Changing a nanobody against serine acetyltransferase

Target, serine acetyltransferase from Citrobacter: MMAFDNIKADTHREFGYFSWSKLIIGTVISRTFRIIVMMRICQYCAVSRTPLRIMLYPFKILHRCAAHMGSMDFPSSTQVGAGLAITHGWGIVISPSARIGKNVTLFHGVTIGQRDTIQGQGTRITAYPIIEDEVWIGPNAVIVGGVIIGQGSKIAAGAFVTESIPPFSVVVGNPGVIVKTGCIPDVMNKAPLLQGRTVEKTAA

Starting nanobody, numbered sequentially rather than by an antibody scheme: QLQLVESGGGLVQAGGSLRLSCTASGSTRAMGWFRQGPGKEREFVAVIYLSDGRIYYVDSVKGRFTISRDNAKNTLYLQMNSLKSEDTAVYYCAASGDGEDYKWYWGKGTRVTVSS

A model of the two together, with the target as the first chain:
């Protein structure tokens, strides 16, 4: 998989198309987009050979600074598919163990958190959310635990979700309840993905 | 690519029963059934999450349809009882694969016709 394909998709989500000028200008002026770009650079460095792998460390620092200035807790190590869109962005908290699909939309105040369970022998079991492709997560929604948010679902503002959600569903409220099924995914500037081609990890 | 093959559709009288089957070519996180009636959008029917066995049904089929899975055969079933004319549709098996691809894959569908 090429980190450049991910950045192209992310740029498309931000601006409606990809161009080098949009990528560069967006990184300079957009608080939220800059964080995404730094994350993608970290991802590229992490799977690269020395000496490029060594560049992971300064870019992790840059990403952390960008996330701090953008008021987010969004680790660069989180597995995130192509075409991430962050709207407003203040107060986002994402577990490093969460898995986020392609063309996902995150609004400000969203929490995607893991859940720890203590077993009878004192063993800690950690479960983390999976956010499938084309999911839209509204402002201040909370998603925690080993749940799957099905493809194309919409999690309304302020929803509190601790159970898995079928694909193409609308969830509202605290606790989160399904109020509609069969919704059309809400994806602004949907990034075109390479059809019929599997994105593969490169061995280190 | 995850492949899904449905079977078991057919013509049945109202009040009757029918059992649909779906075999997946690989591992899945969740499997379910959707249906599309004439001139309608595809709608959710039932889903089972394989990690914890949780099951969800659309309200219109609760108490009449039962979803189940045979893990040994990697096969999903939908037992449809007390069928109504509004259940007439093409029924699609769908599944979320367990790879890095977080989307749902679809079968070709099997037609169910409920006659009065």
């Amino acid at each position: 998989m090429m980190a450049f394909d991910n950045i192209k998709a992310d740029t498309h989500r931000e601006f409606g198309y990809f161009s080098w000028s949009k990528l560069i200008i967006g990184t300079v002026i957009s608080r939220t987009f800059r964080i995404i770009v730094m994350m993608r650079i970290c991802q590229y460095c992490a799977v690269s050979r020395t000496p490029l792998r060594i560049m992971l460390y300064p870019f992790k620092i840059l990403h952390r600074c960008a996330a701090h200035m953008g008021s987010m807790d969004f680790p660069s190590s989180t597995q995130v598919g192509a075409g991430l869109a962050i709207t407003h962005g203040w107060g986002i908290v994402i577990s490093p163990s969460a898995r986020i699909g392609k063309n996902v939309t995150l609004f400000h105040g969203v929490t995607i958190g893991q859940r720890d369970t203590i077993q009878g022998q004192g063993t800690r079991i950690t479960a983390y959310p999976i956010i499938e492709d084309e999911v839209w997560i509204g402002p201040n929604a909370v998603i925690v635990g080993g749940v799957i948010i099905g493809q194309g679902s919409k999690i309304a503002a302020g929803a509190f979700v601790t159970e898995s959600i079928p694909p193409f569903s609308v969830v509202v409220g605290n606790p989160g309840v399904i109020v509609k099924t069969g919704c059309i995914p809400d994806v602004m500037n949907k990034a075109p993905l390479l059809q019929g081609r599997t994105v593969e990890k490169t061995a280190a | 690519q995850l492949q899904l093959v449905e079977s078991g559709g057919g013509l049945v009288q109202a009040g009757g029963s029918l059992r649909l089957s779906c075999t997946a070519s690989g591992s899945t996180r969740a499997m379910g059934w959707f249906r599309q009636g004439p001139g309608k959008e595809r709608e959710f029917v039932a889903v089972i999450y394989l990690s914890d066995g949780r099951i969800y049904y659309v309200d219109s089929v609760k108490g009449r349809f039962t979803i189940s899975r045979d893990n040994a055969k990697n096969t999903l079933y939908l037992q449809m009882n007390s069928l109504k004319s509004e259940d007439t549709a093409v029924y699609y098996c769908a599944a979320s694969g367990d790879g890095e691809d977080y989307k749902w894959y679809w079968g070709k569908g099997t037609r169910v016709t409920v006659s009065s």

Every structure and every verdict on binding here comes from computation, not from experiment.

What does R29K/Y49R do, given that the nanobody's R29 rests on target I148, while Y49 lies against target I148 and S164 and hydrogen-bonds to the backbone of I165?

Result: Predicted affinity is far lower, and the starting design remains the reference. The mutant has no reliable docking position. Trading an aromatic ring for a flexible, charged chain may suit the nonpolar I148 poorly, though either change could be responsible.

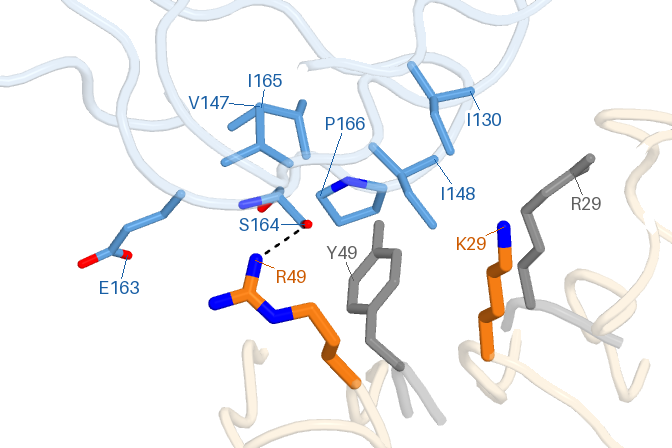
Y49R and R29K near target I148, S164 and I165, with old side chains gray, new ones orange and target residues blue. In every panel, a dashed line is a polar contact in that particular model; the text goes by what most predictions agree on, which may be fewer bonds.

How about S51N/E100D, where S51 has no lasting contact and E100 only grazes target V199?

Result: The modelled interface improves, and this mutant becomes the reference. N51 brushes target G146, D100 has no steady partner, and nanobody Y56 gains a hydrogen bond to target E163. The benefit may be indirect, since the new residues touch so little.

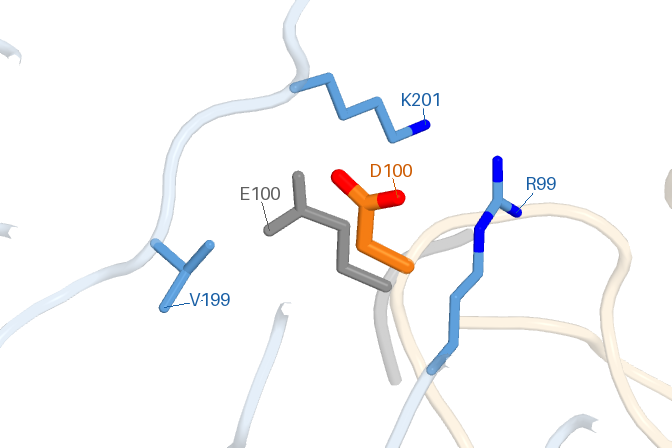
E100D with target R99, V199 and K201.

Nanobody S96 and W104 both hydrogen-bond to target E132, and W104 also meets target P167 and bonds through its backbone to Q151. What follows from S96G/W104P?

Result: The modelled interface deteriorates sharply, leaving no trustworthy pose. Glycine has no hydroxyl, and proline has neither an indole nor a backbone NH, so the loss of hydrogen-bond donors is a plausible cause.

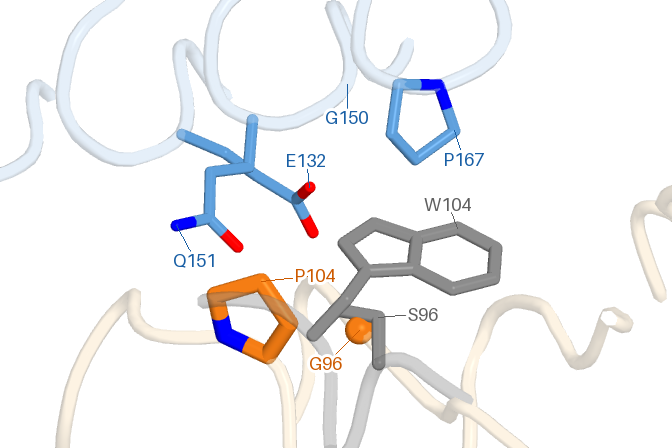
W104P and S96G beside target E132, Q151 and P167.

In the reference, R29 lies against target I130 and I148 and forms a salt bridge with E132, while K103 leans on target Q151. How does R29Y/K103S fare?

Result: Predicted affinity is much lower, with no dependable placement. Tyrosine cannot replace arginine's positive charge, and serine may be too short to reach Q151.

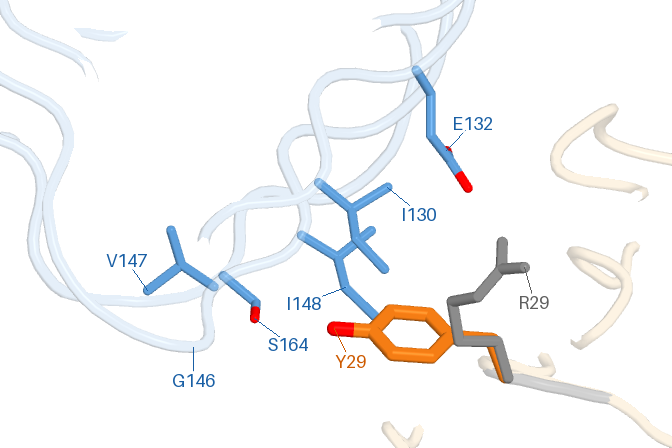
R29Y overlaid on the reference pose, near target I130, E132 and I148.

What about R29Y/Y102R, which also replaces a tyrosine that nestles against target R99, G101, I130 and E132 and pairs backbone to backbone with D133?

Result: No convincing complex forms, and predicted affinity is far lower. Besides the lost charge at position 29, an arginine at 102 might be repelled by target R99.

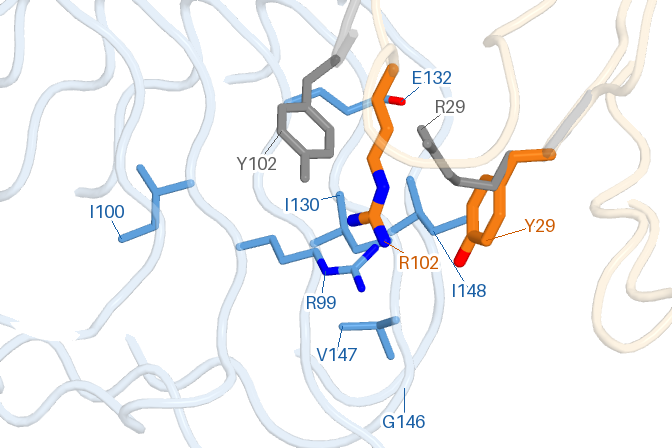
Y102R and R29Y overlaid on the reference pose, with target R99, I130, E132 and I148.

S96D/D100E alters the serine that bonds to target E132 and returns D100, which has no steady partner, to glutamate. What happens?

Result: The modelled interface deteriorates severely, and the pose is uncertain. Aspartate at 96 would put a negative charge beside the acidic E132, a likely source of repulsion.

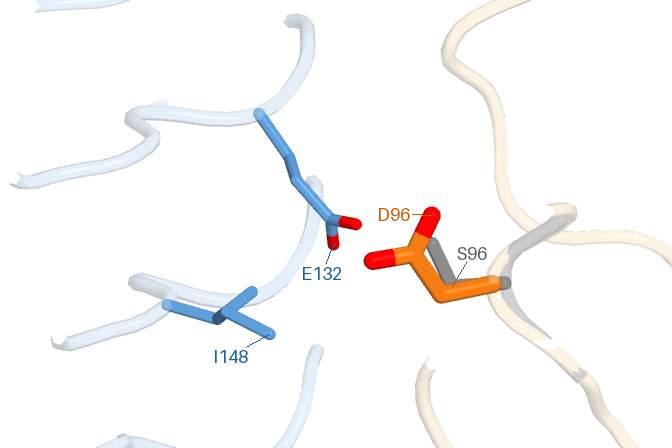
S96D overlaid on the reference pose, beside target E132 and I148.

Nanobody R54 only skims target T162 and E163, whereas Y102 fills the patch around target R99 and I130. Where does R54K/Y102R lead?

Result: Predicted affinity is far lower, without a credible binding position. R54K keeps its charge and alters a marginal contact, so suspicion falls on Y102R, although it is not tested alone.

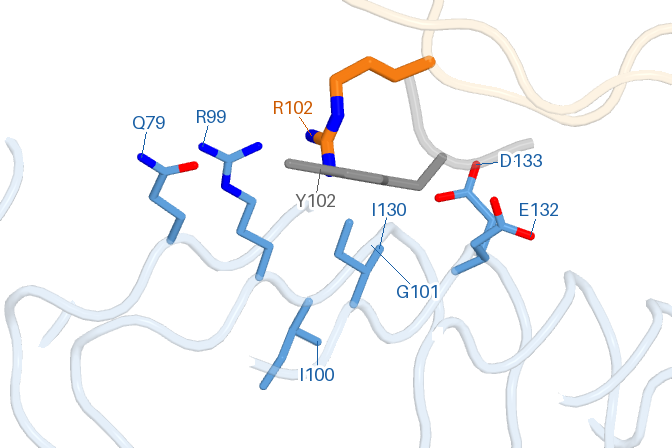
Y102R overlaid on the reference pose, among target R99, G101, I130, E132 and D133.

What if N51, in light contact with target G146, and S96, bonded to target E132, change together as N51S/S96D?

Result: The modelled interface deteriorates greatly and no pose is reliable. Both S96D mutants otherwise just restore a residue from the starting design, which docks, so the aspartate is the likely culprit.

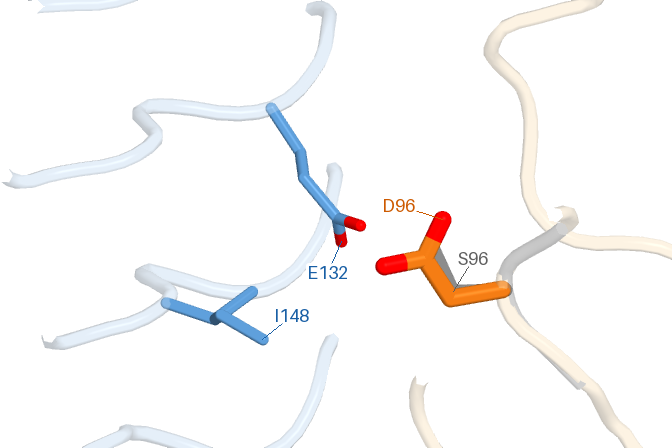
S96D superimposed on the reference pose, with target E132 and I148.

R29W/V47I enlarges two side chains, the arginine paired with target E132 and a valine resting on target P166. How is the added bulk received?

Result: Predicted affinity is much lower, and the mutant cannot be placed with confidence. Tryptophan forfeits the salt bridge, and isoleucine may crowd P166. Charge may not be everything at 29, since the earlier lysine mutant also fares poorly.

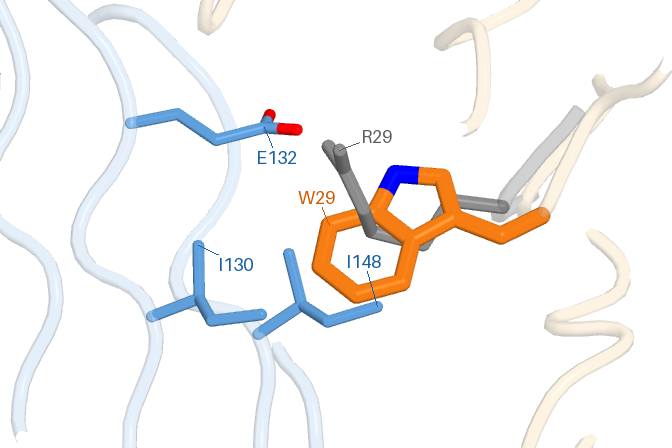
R29W next to target I130, E132 and I148.

What comes of Y102A/W104E, which removes the ring lying on target R99 and I130 and the one touching target E132 and P167?

Result: Predicted affinity is lower, and the nanobody adopts a different pose. A102 touches target I184 and bonds through its backbone to K180, against which nanobody E104 also rests. The move suggests that one or both rings help fix the original orientation.

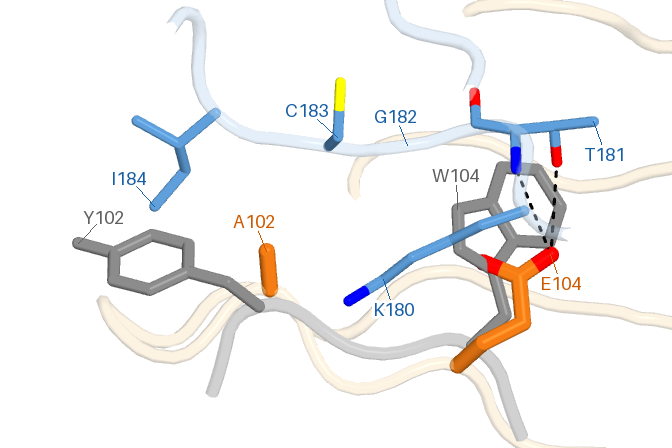
Y102A and W104E near target K180 and I184, with the old binder overlaid on the new pose.

Nanobody Y56 hydrogen-bonds to target E163, as S96 does to target E132. What is the effect of Y56F/S96F?

Result: The modelled interface deteriorates markedly as the pose shifts. F56 lies on target P166 and I178, F96 presses on target E132, and nanobody F34 and Y49 gain packing. However, R29 loses its salt bridge and Y102 its backbone bond to the target. Extra nonpolar contact apparently cannot repay the lost polar pairings.

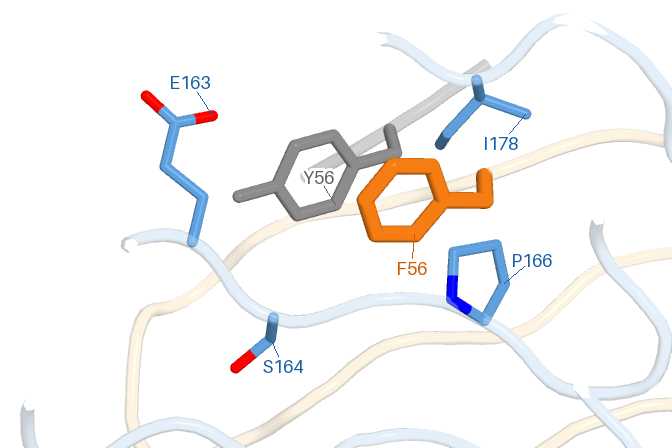
Y56F among target E163, S164, P166 and I178.

D52 has no regular target partner, and K103 sits against target Q151. How does D52N/K103R compare with the reference?

Result: Predicted affinity is far lower. N52 grazes target G146, and R103 skims target D133 and Q151. Nanobody Y56 moves its hydrogen bond from target E163 to the S164 backbone, and W104 adds packing on target Q151. These modest rearrangements do not explain so large a drop.

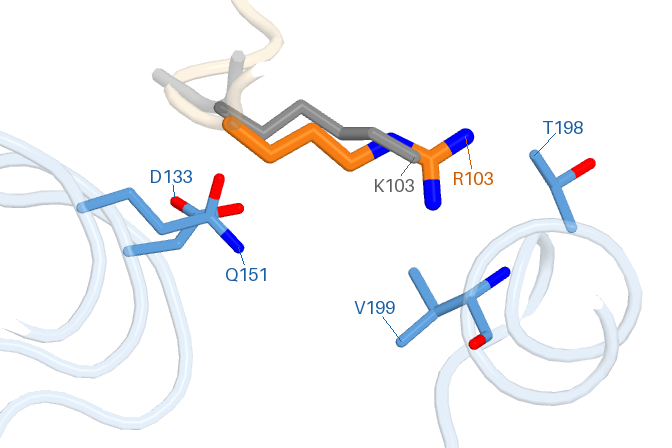
K103R with target D133, Q151, T198 and V199.

What about Y56R/W104S, replacing the tyrosine bonded to target E163 and the tryptophan that contacts target E132, Q151 and P167?

Result: The modelled interface deteriorates. R56 forms a salt bridge with target E163, bonds to the S164 backbone and touches P166 and I178. S104 keeps the tryptophan's hydrogen bonds but loses target P167. Elsewhere, nanobody R29 gives up its salt bridge and Y49 its hold on target I148 and I165, losses that probably outweigh the gains.

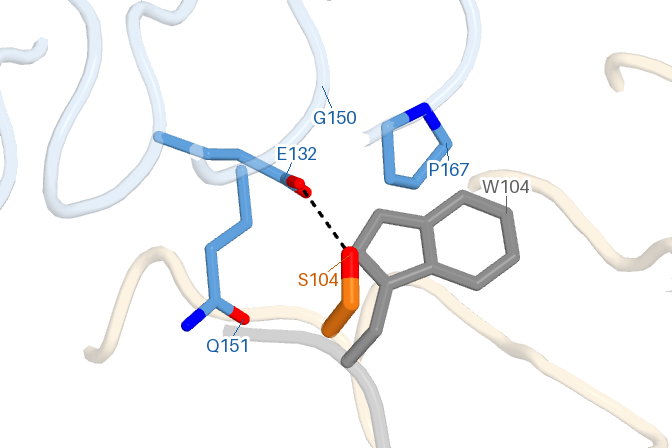
W104S beside target E132, G150, Q151 and P167.

S96Y/Y102I changes the serine bonded to target E132 and the tyrosine lying across target R99, G101 and I130. How does it compare?

Result: Predicted affinity is far lower, and no dependable pose emerges. Tyrosine keeps a hydroxyl at 96 but may be too bulky there, while the branched isoleucine probably cannot cover the same surface as a flat ring.

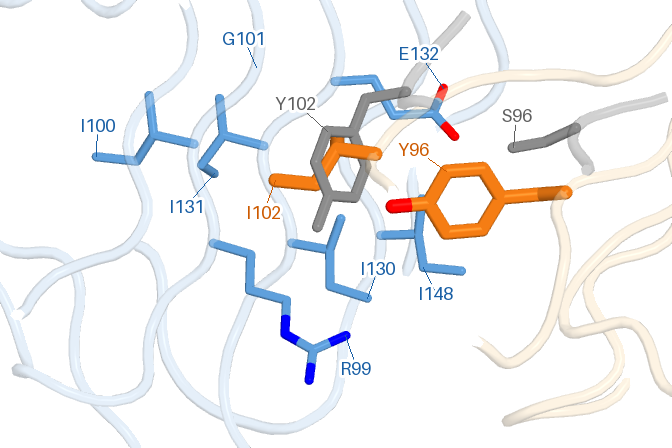
Y102I and S96Y near target R99, I130, E132 and I148.

Nanobody A30 makes no consistent contact, while K103 leans on target Q151. What does A30G/K103R bring?

Result: Predicted affinity is higher, making this the new reference. G30 has no steady partner either, and R103 lightly touches target D133 and Q151. Nanobody Y49 gains packing on target I165, and Y56 trades target E163 for S164. K103R and the same Y56 switch also appear in the much poorer D52N mutant, so the accompanying change probably makes the difference. Glycine may let its loop settle more comfortably.

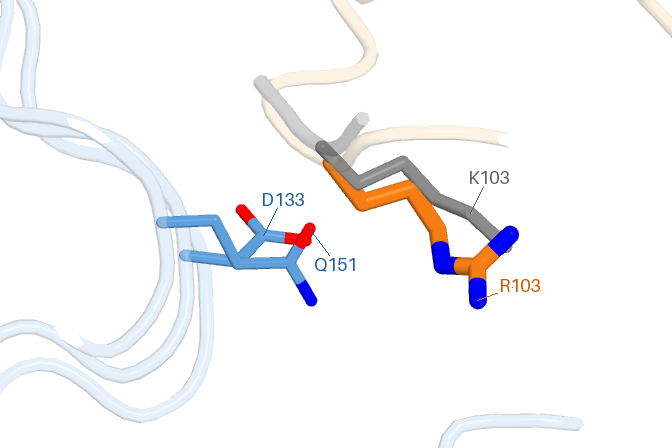
K103R beside target D133 and Q151.

The best design overall carries A30G/S51N/E100D/K103R, with a confidently modelled interface and far higher predicted affinity than the start. Its sequence is: QLQLVESGGGLVQAGGSLRLSCTASGSTRGMGWFRQGPGKEREFVAVIYLNDGRIYYVDSVKGRFTISRDNAKNTLYLQMNSLKSEDTAVYYCAASGDGDDYRWYWGKGTRVTVSS

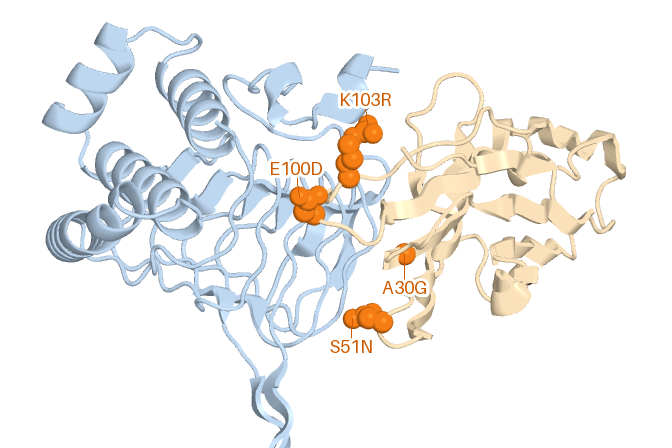
The whole final complex, with the target pale blue, the nanobody pale orange and side chains that differ from the start as orange spheres.

The predictions favor a binder that surrounds target E132 with hydrogen-bond donors: arginine at 29 for a salt bridge, a small serine at 96, and tryptophan at 104, which also reaches target P167. They favor tyrosine at 102 to cover target R99, G101 and I130, at 49 to engage target I148 and I165, and at 56 to bond near target S164. The nanobody's nonpolar F34, F44, V47 and W106 cover the target stretch from P166 to F168.

The predicted gains come from conservative changes at the edge of this interface, though not every such change helps. Because changes always come in pairs, individual preferences remain inferences, but the predictions argue against acidic or bulky residues at 96, replacing R29, and removing the rings at 49, 102 or 104.